Researcher: The target is a nucleotidyltransferase domain protein from Spirochaetales: MNNIDSIRNELDILTKIIAETIPVEQIYLFGSYAYGIPHKDSDLDLYIVLKDETPIREMEAIEAVGLAIYKKQNHAIDLLVHKKSKFLDRSTGITTIERIVSTKGIKIYG

The starting binder is a nanobody: QVQLVETGGGLVQAGGSLRLSCAASGRDVDKYVYAWFRQAPGTEREFVALIFPAGPTHYADSVKGRFVISRDNDKNMAYLQMNSLKSEDTAIYYCGAVRPADSNGWPEPSGYAYWGQGTQVTVSS

This is the structural model for those sequences.
Amino acid sequence: MNNIDSIRNELDILTKIIAETIPVEQIYLFGSYAYGIPHKDSDLDLYIVLKDETPIREMEAIEAVGLAIYKKQNHAIDLLVHKKSKFLDRSTGITTIERIVSTKGIKIYG
Amino acid sequence: QVQLVETGGGLVQAGGSLRLSCAASGRDVDKYVYAWFRQAPGTEREFVALIFPAGPTHYADSVKGRFVISRDNDKNMAYLQMNSLKSEDTAIYYCGAVRPADSNGWPEPSGYAYWGQGTQVTVSS
Repeated sequence: MNNIDSIRNELDILTKIIAETIPVEQIYLFGSYAYGIPHKDSDLDLYIVLKDETPIREMEAIEAVGLAIYKKQNHAIDLLVHKKSKFLDRSTGITTIERIVSTKGIKIYG
Repeated sequence: QVQLVETGGGLVQAGGSLRLSCAASGRDVDKYVYAWFRQAPGTEREFVALIFPAGPTHYADSVKGRFVISRDNDKNMAYLQMNSLKSEDTAIYYCGAVRPADSNGWPEPSGYAYWGQGTQVTVSS
């Protein structure tokens, strides 16, 4: 896992912050750092699976995480945030991002 | 390791207002979800409102538009501003706290790790 090793400390910091900010079930790394060829300007692509029972809205969670990680990241961060039931349901699809995340992504929290 | 103390309860006429305070002390108290619950005699604790560390709030339908939850992380306080009070708001009000990662039962009292002693609110006709 050479790609994830190069960013492991950053991922540890970010996952701690995210789990302290919102009711997270799981976090996945996807995209070039997970299964591609990252370059210097590549984004870190994170998929956050929220607990279903939480009253926080997905857009509120995105905003809360964005504020919490501001100036703490070394890379541009792309966030997807969805509740567990939606993630699981869409993971059974053939062309969904959730299928790719669940099959090729790297679970970094949960 | 977290202690919660409610203040601000009392007697108020219907249509009046009160502000409840919840003072939090302990480790990492700025990182907790705070919630208010209430309990009238002969009933179970009922969810009233909650606030996440980052600011998002949620309210029971019975209090929407009348109650406002807020927090002040510099003072480690959570507040409940109660306006347009009704006799059915009479109850003991409790402050509860839980970490966001552990908050999966939000309307249920069992979803919270720490509780204060409660403060009585009585709304007279």

How does it sit?

Modeller: Every structure and binding outcome here is a computed prediction, not a measurement. Numbering runs sequentially along each chain, without an antibody scheme.

The binder's CDR2 gathers around target P55, which meets binder L50, F52 and H58. F52 also reaches target P23 and I56, while binder P56 rests on target I56 and E60, and binder A54 on target A64. In CDR3, P100 lies against target E20, T21 and I22, the A101 backbone hydrogen-bonds to target K51, and W106 covers target E53 to P55. From CDR1, K31 forms a salt bridge with target E20. This design is our first reference, meaning the best so far.

Researcher: Does the binder edit P100W compromise recognition of the target?

Modeller: Yes, predicted recognition is severely compromised. The compact proline fits against target E20 to I22, whereas the mutant has no reliable placement. Tryptophan is probably too bulky, and it also removes proline's restraint on the loop.

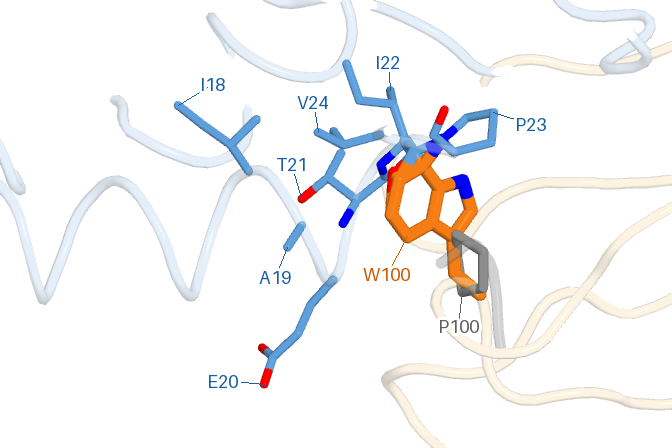
P100W near target I18 to V24, with the old side chain gray, the new one orange and target residues blue. The close-ups each come from a single predicted structure, whose polar contacts are dashed; some don't hold up in repeat predictions, and the text doesn't count them.

Researcher: Is W106T better, worse or the same as the reference?

Modeller: Worse, by prediction. Tryptophan spans target E53, T54 and P55 and hydrogen-bonds to the E53 backbone. With threonine the binding arrangement becomes uncertain, perhaps because so small a side chain cannot cover that surface.

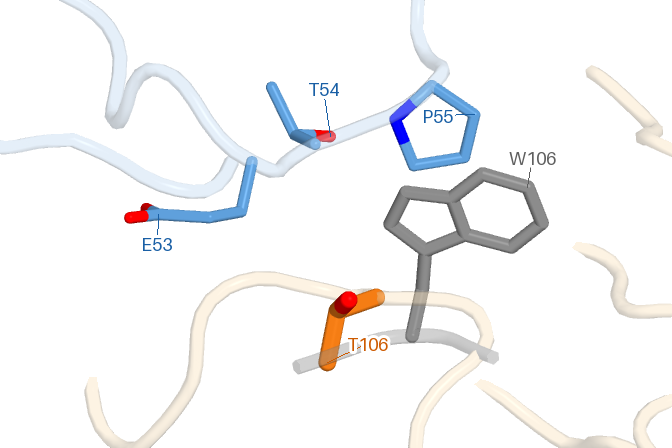
W106T beside target E53, T54 and P55.

Researcher: Is F52Y favourable for binding?

Modeller: It looks neutral in the prediction, so the reference stands. Tyrosine keeps the packing on target P23 and I56, loses P55 and adds a hydrogen bond to target T54. The gain and loss may roughly cancel.

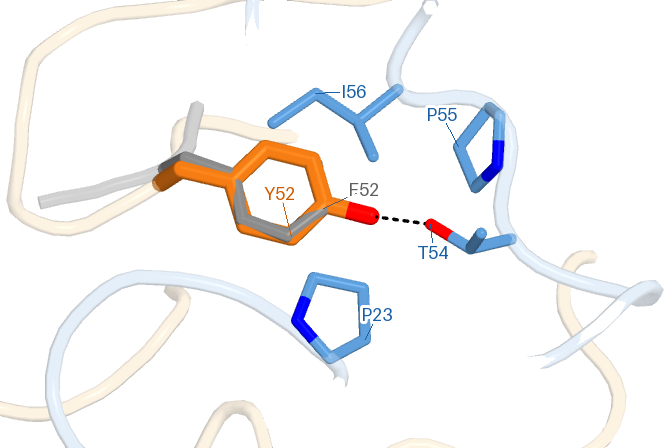
F52Y with target P23, T54, P55 and I56.

Researcher: Would R99N be worth keeping?

Modeller: No, predicted binding declines sharply. The arginine only grazes target E20, yet the mutant finds no convincing position. That contact hardly explains so large a loss; arginine may support the loop or complement the nearby negative charge.

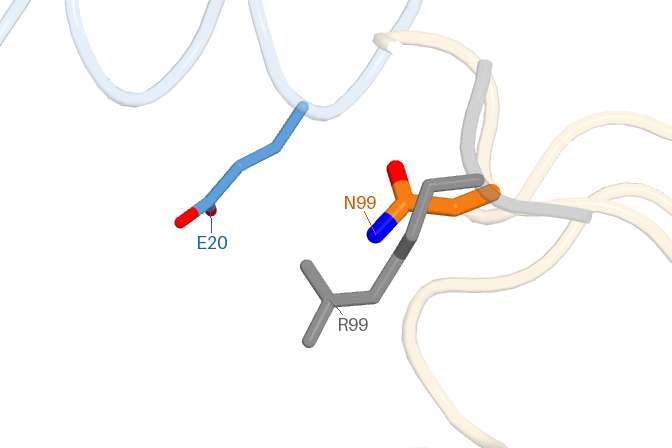
R99N near target E20.

Researcher: Characterise the outcome of A101N+W106F.

Modeller: Heavily impaired binding is predicted. The reference has hydrogen bonds from the A101 backbone to target K51 and from W106 to the target E53 backbone. The mutant cannot be placed with confidence, and this pair alone cannot tell us which edit is responsible.

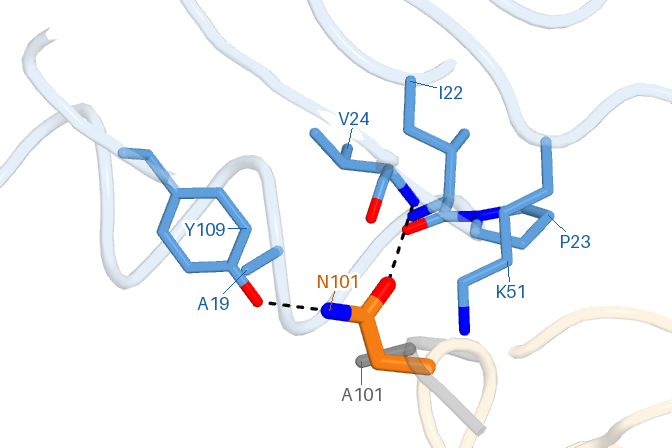
A101N among target A19, I22, P23, V24, K51 and Y109.

Researcher: Does F52I compromise recognition?

Modeller: Yes, badly, in the prediction. Phenylalanine lies against target P23, P55 and I56, but isoleucine yields no dependable complex. Being hydrophobic seems insufficient here: flat aromatic faces pack well against proline rings, and a branched chain offers no such face.

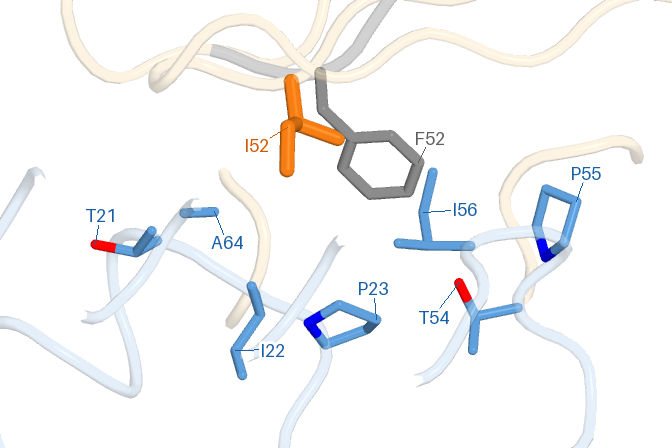
F52I near target T21 to P23, T54 to I56, and A64.

Researcher: How does F52S compare with the reference?

Modeller: It is predicted to be far worse, with no settled binding position. Small, polar serine presumably leaves the nonpolar patch of target P23, P55 and I56 uncovered.

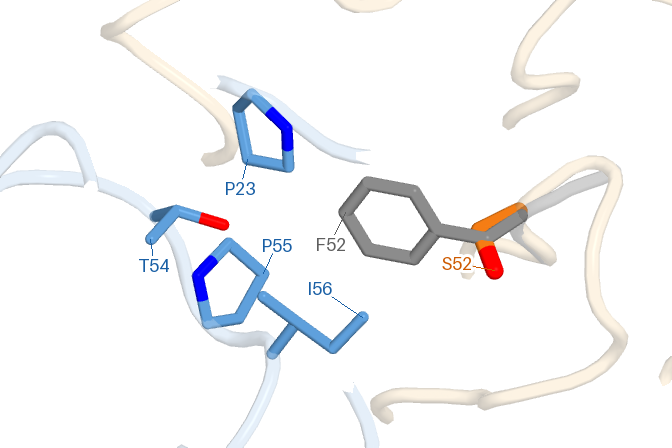
F52S laid onto the earlier design's pose, with target P23, T54, P55 and I56.

Researcher: Is K31H+P100V favourable or unfavourable?

Modeller: Unfavourable, as modelled. Histidine only brushes target E20, where lysine makes a salt bridge. Valine keeps target E20 and I22 but trades T21 for P23, and binder W106 loses its hydrogen bond to target E53. Lost charge pairing or an altered loop could each contribute, so neither edit takes the blame alone.

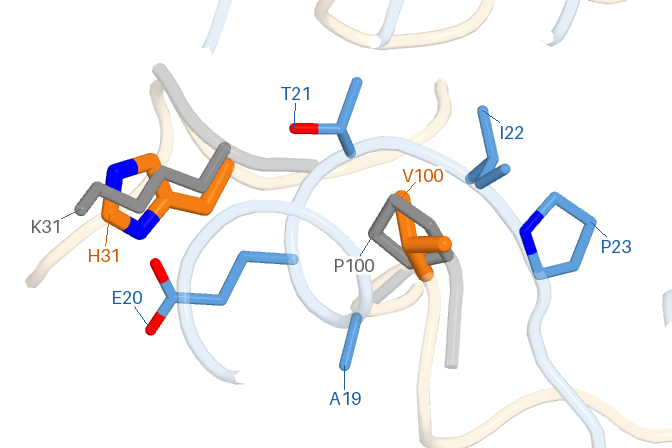
K31H+P100V beside target A19 to P23.

Researcher: Would A101F be worth adopting?

Modeller: No, predicted binding falls steeply. Alanine lets the binder backbone reach target K51, while phenylalanine leaves the complex unresolved. The likely reading is that this close approach has no room for a large ring.

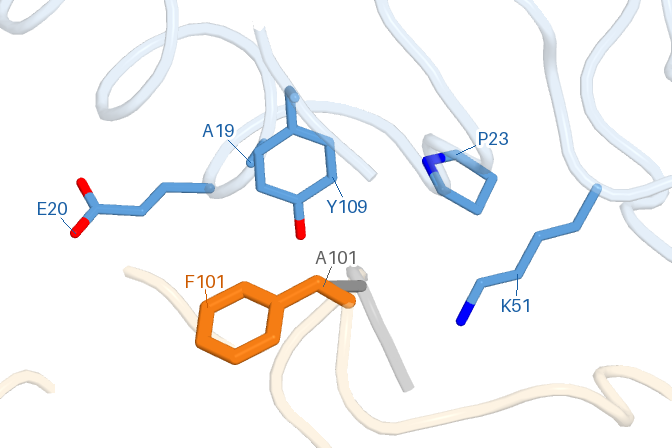
A101F near target A19, E20, P23, K51 and Y109.

Researcher: What is the outcome of R99E+P100S?

Modeller: Greatly impaired predicted binding, with no trustworthy placement. Glutamate would put a negative charge near target E20, and serine replaces the proline resting on target E20 to I22. Both are plausible liabilities, but their effects cannot be separated.

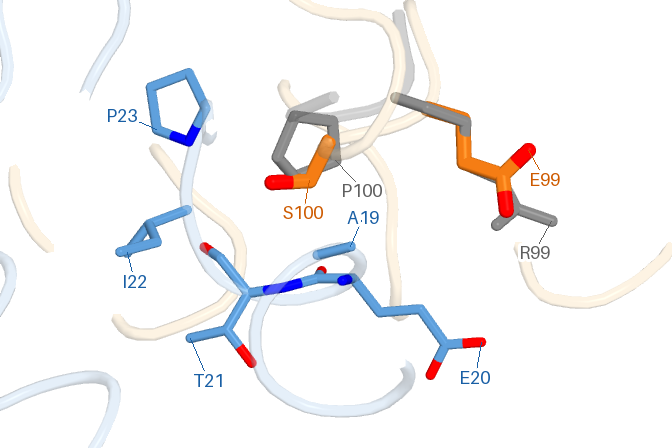
R99E+P100S laid onto the earlier design's pose, with target A19 to P23.

Researcher: Does P107L compromise recognition?

Modeller: No, predicted recognition improves, and this mutant becomes the reference. Neither proline nor leucine makes lasting contact with the target. Next door, though, binder W106 gains packing on target P23 and gives up its hydrogen bond to the E53 backbone. The effect looks indirect, perhaps because removing proline lets the loop settle differently.

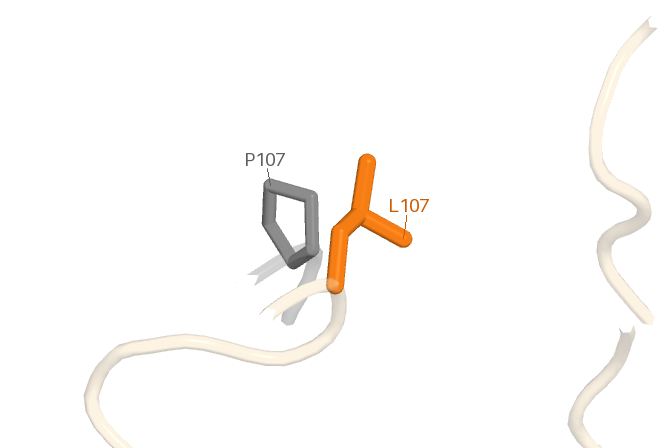
P107L, with no target residue close enough to be drawn.

Researcher: Is F52V better or worse than this reference?

Modeller: Far worse, by prediction. The ring's contacts with target P23, P55 and I56 give way to an uncertain arrangement. Valine fares like isoleucine and serine, and only tyrosine is tolerated, which points to a need for an aromatic ring.

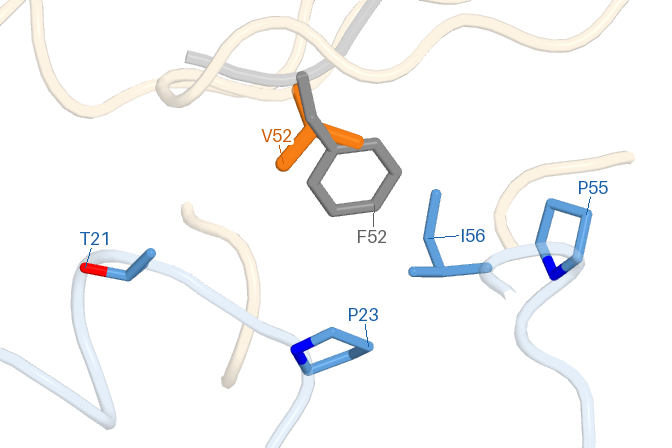
F52V near target T21, P23, P55 and I56.

Researcher: Is W106F favourable on its own?

Modeller: Favourable in the prediction, so it joins P107L in the reference. Phenylalanine retains tryptophan's packing on target P23 and P55 while dropping E53. With the hydrogen bond already gone, the smaller ring may suit these prolines better. This casts suspicion on A101N in the earlier pair, although that mutant also lacks P107L.

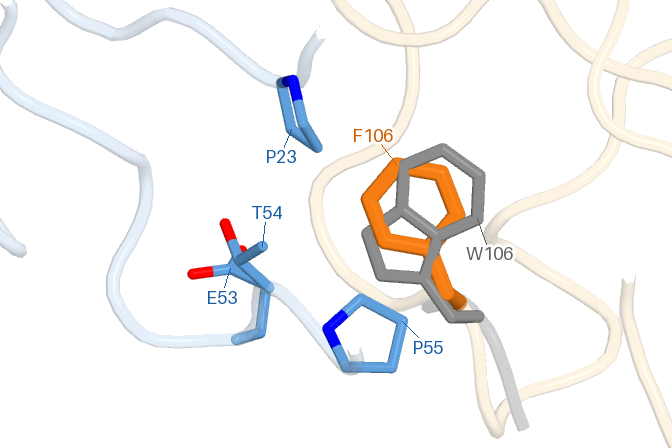
W106F with target P23, E53, T54 and P55.

Researcher: Would H58L be worth keeping?

Modeller: No, predicted binding declines. In the reference, histidine both rests on target P55 and hydrogen-bonds to its backbone. Leucine cannot make that bond and scarcely reaches P55, which probably accounts for the loss.

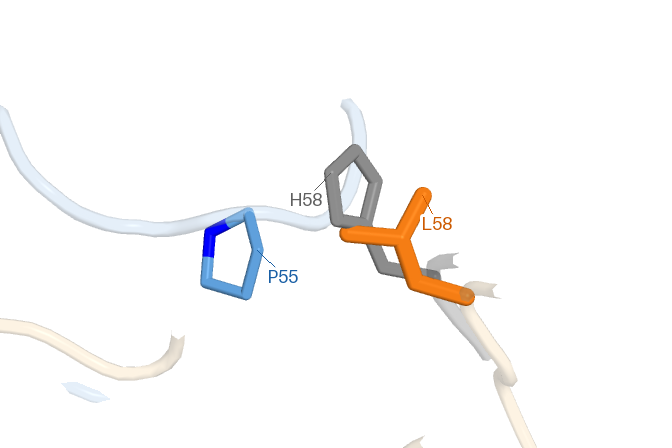
H58L beside target P55.

Researcher: Characterise the outcome of A101S+A113D.

Modeller: Improved binding is predicted, and both edits enter the reference. Serine keeps alanine's backbone bond to target K51, packs on target A19 and adds hydrogen bonds to the backbone of target A19, I22 and V24. A small hydroxyl side chain suits such exposed backbone. Binder R99 also gains a salt bridge to target E20, while position 113 has no stable target contact before or after. Serine is the more visible explanation, but its share is not isolated.

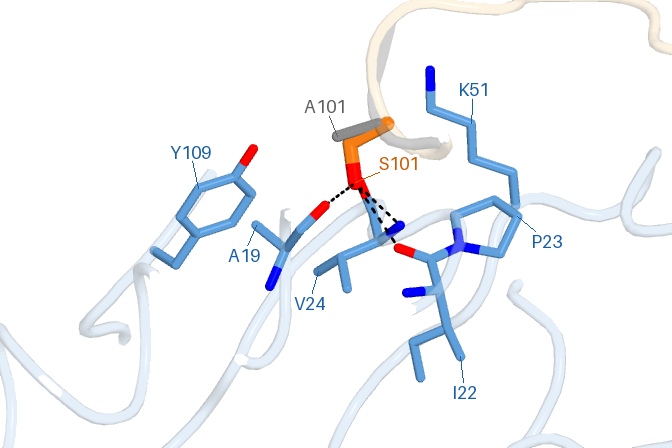
A101S among target A19, I22, P23, V24, K51 and Y109.

Researcher: Does S101P compromise recognition?

Modeller: Yes, predicted recognition suffers greatly. The backbone bond to target K51 survives, but serine's contacts with target A19, I22 and V24 vanish, and binder P100 loses its packing on target P23. That supports a role for the hydroxyl, though proline may also distort the loop.

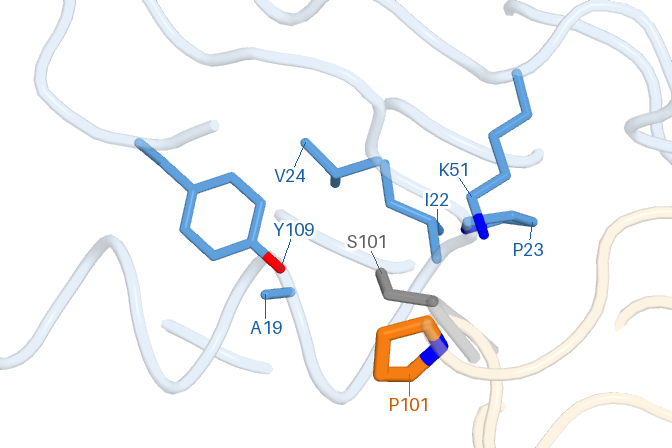
S101P among target A19, I22, P23, V24, K51 and Y109.

Researcher: How does P100G compare with the reference?

Modeller: Far worse, as modelled. Proline now lies along target E20 to P23, whereas the glycine mutant has no well-defined position. Glycine removes both packing surface and rigidity, so excess bulk is apparently not the only hazard here.

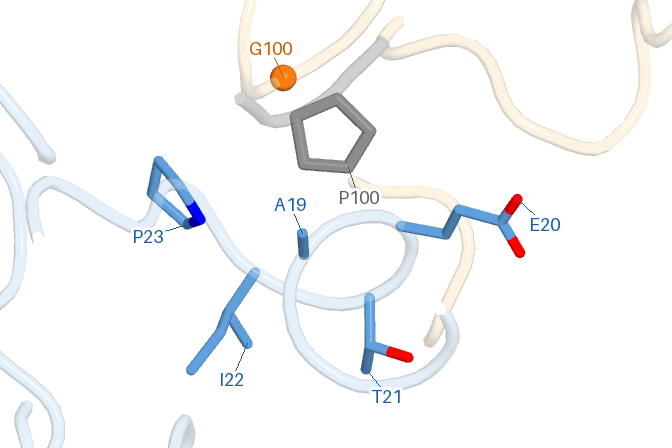
P100G beside target A19 to P23.

Researcher: Is P100L+S101F favourable or unfavourable?

Modeller: Strongly unfavourable in the prediction, and no credible complex emerges. The edits replace the proline on target E20 to P23 and the serine bonded to the target backbone with larger groups. Crowding is plausible, as with A101F, but neither edit's contribution is separable.

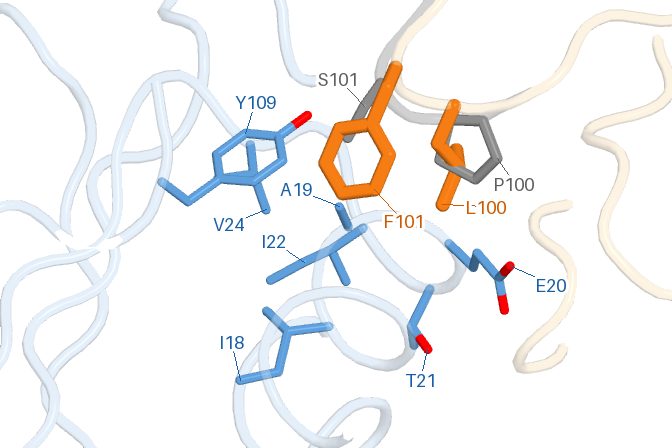
P100L+S101F laid onto the earlier design's pose, with target I18 to I22, V24 and Y109.

Researcher: Which design is best overall?

Modeller: The one carrying A101S+W106F+P107L+A113D: QVQLVETGGGLVQAGGSLRLSCAASGRDVDKYVYAWFRQAPGTEREFVALIFPAGPTHYADSVKGRFVISRDNDKNMAYLQMNSLKSEDTAIYYCGAVRPSDSNGFLEPSGYDYWGQGTQVTVSS

It is predicted to bind far better than the start, with a confidently modelled interface. There, binder F106 touches target E53 as well as P23 and P55, and the binder S103 backbone also bonds to target K51.

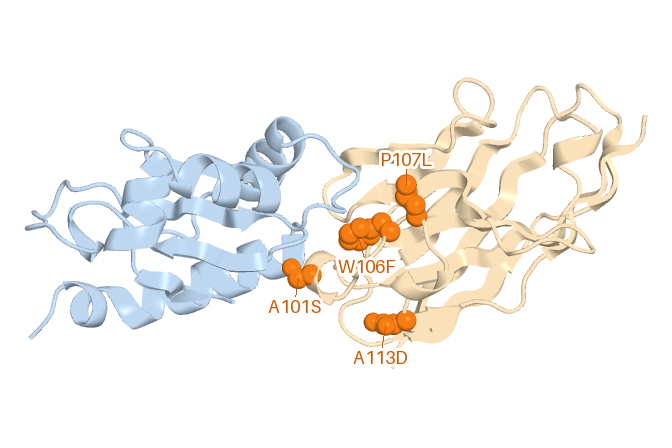
The whole final complex, with the target pale blue, the binder pale orange and side chains that differ from the start as orange spheres.

Researcher: What does this target want from a binder?

Modeller: The predictions favour aromatic rings against target P23 and P55: phenylalanine or tyrosine at binder 52, and phenylalanine at 106 alongside leucine at 107. They favour histidine at binder 58, bonding to the target P55 backbone. Along target A19 to V24, they prefer proline at binder 100 and a small residue at 101, with serine in the best design. Positive side chains at binder 31 and 99 pair with target E20, though the evidence for 31 comes from a combined edit.

They disfavour non-aromatic residues at binder 52, threonine at 106, leucine at 58, bulk or proline at 101, and replacing P100 or R99.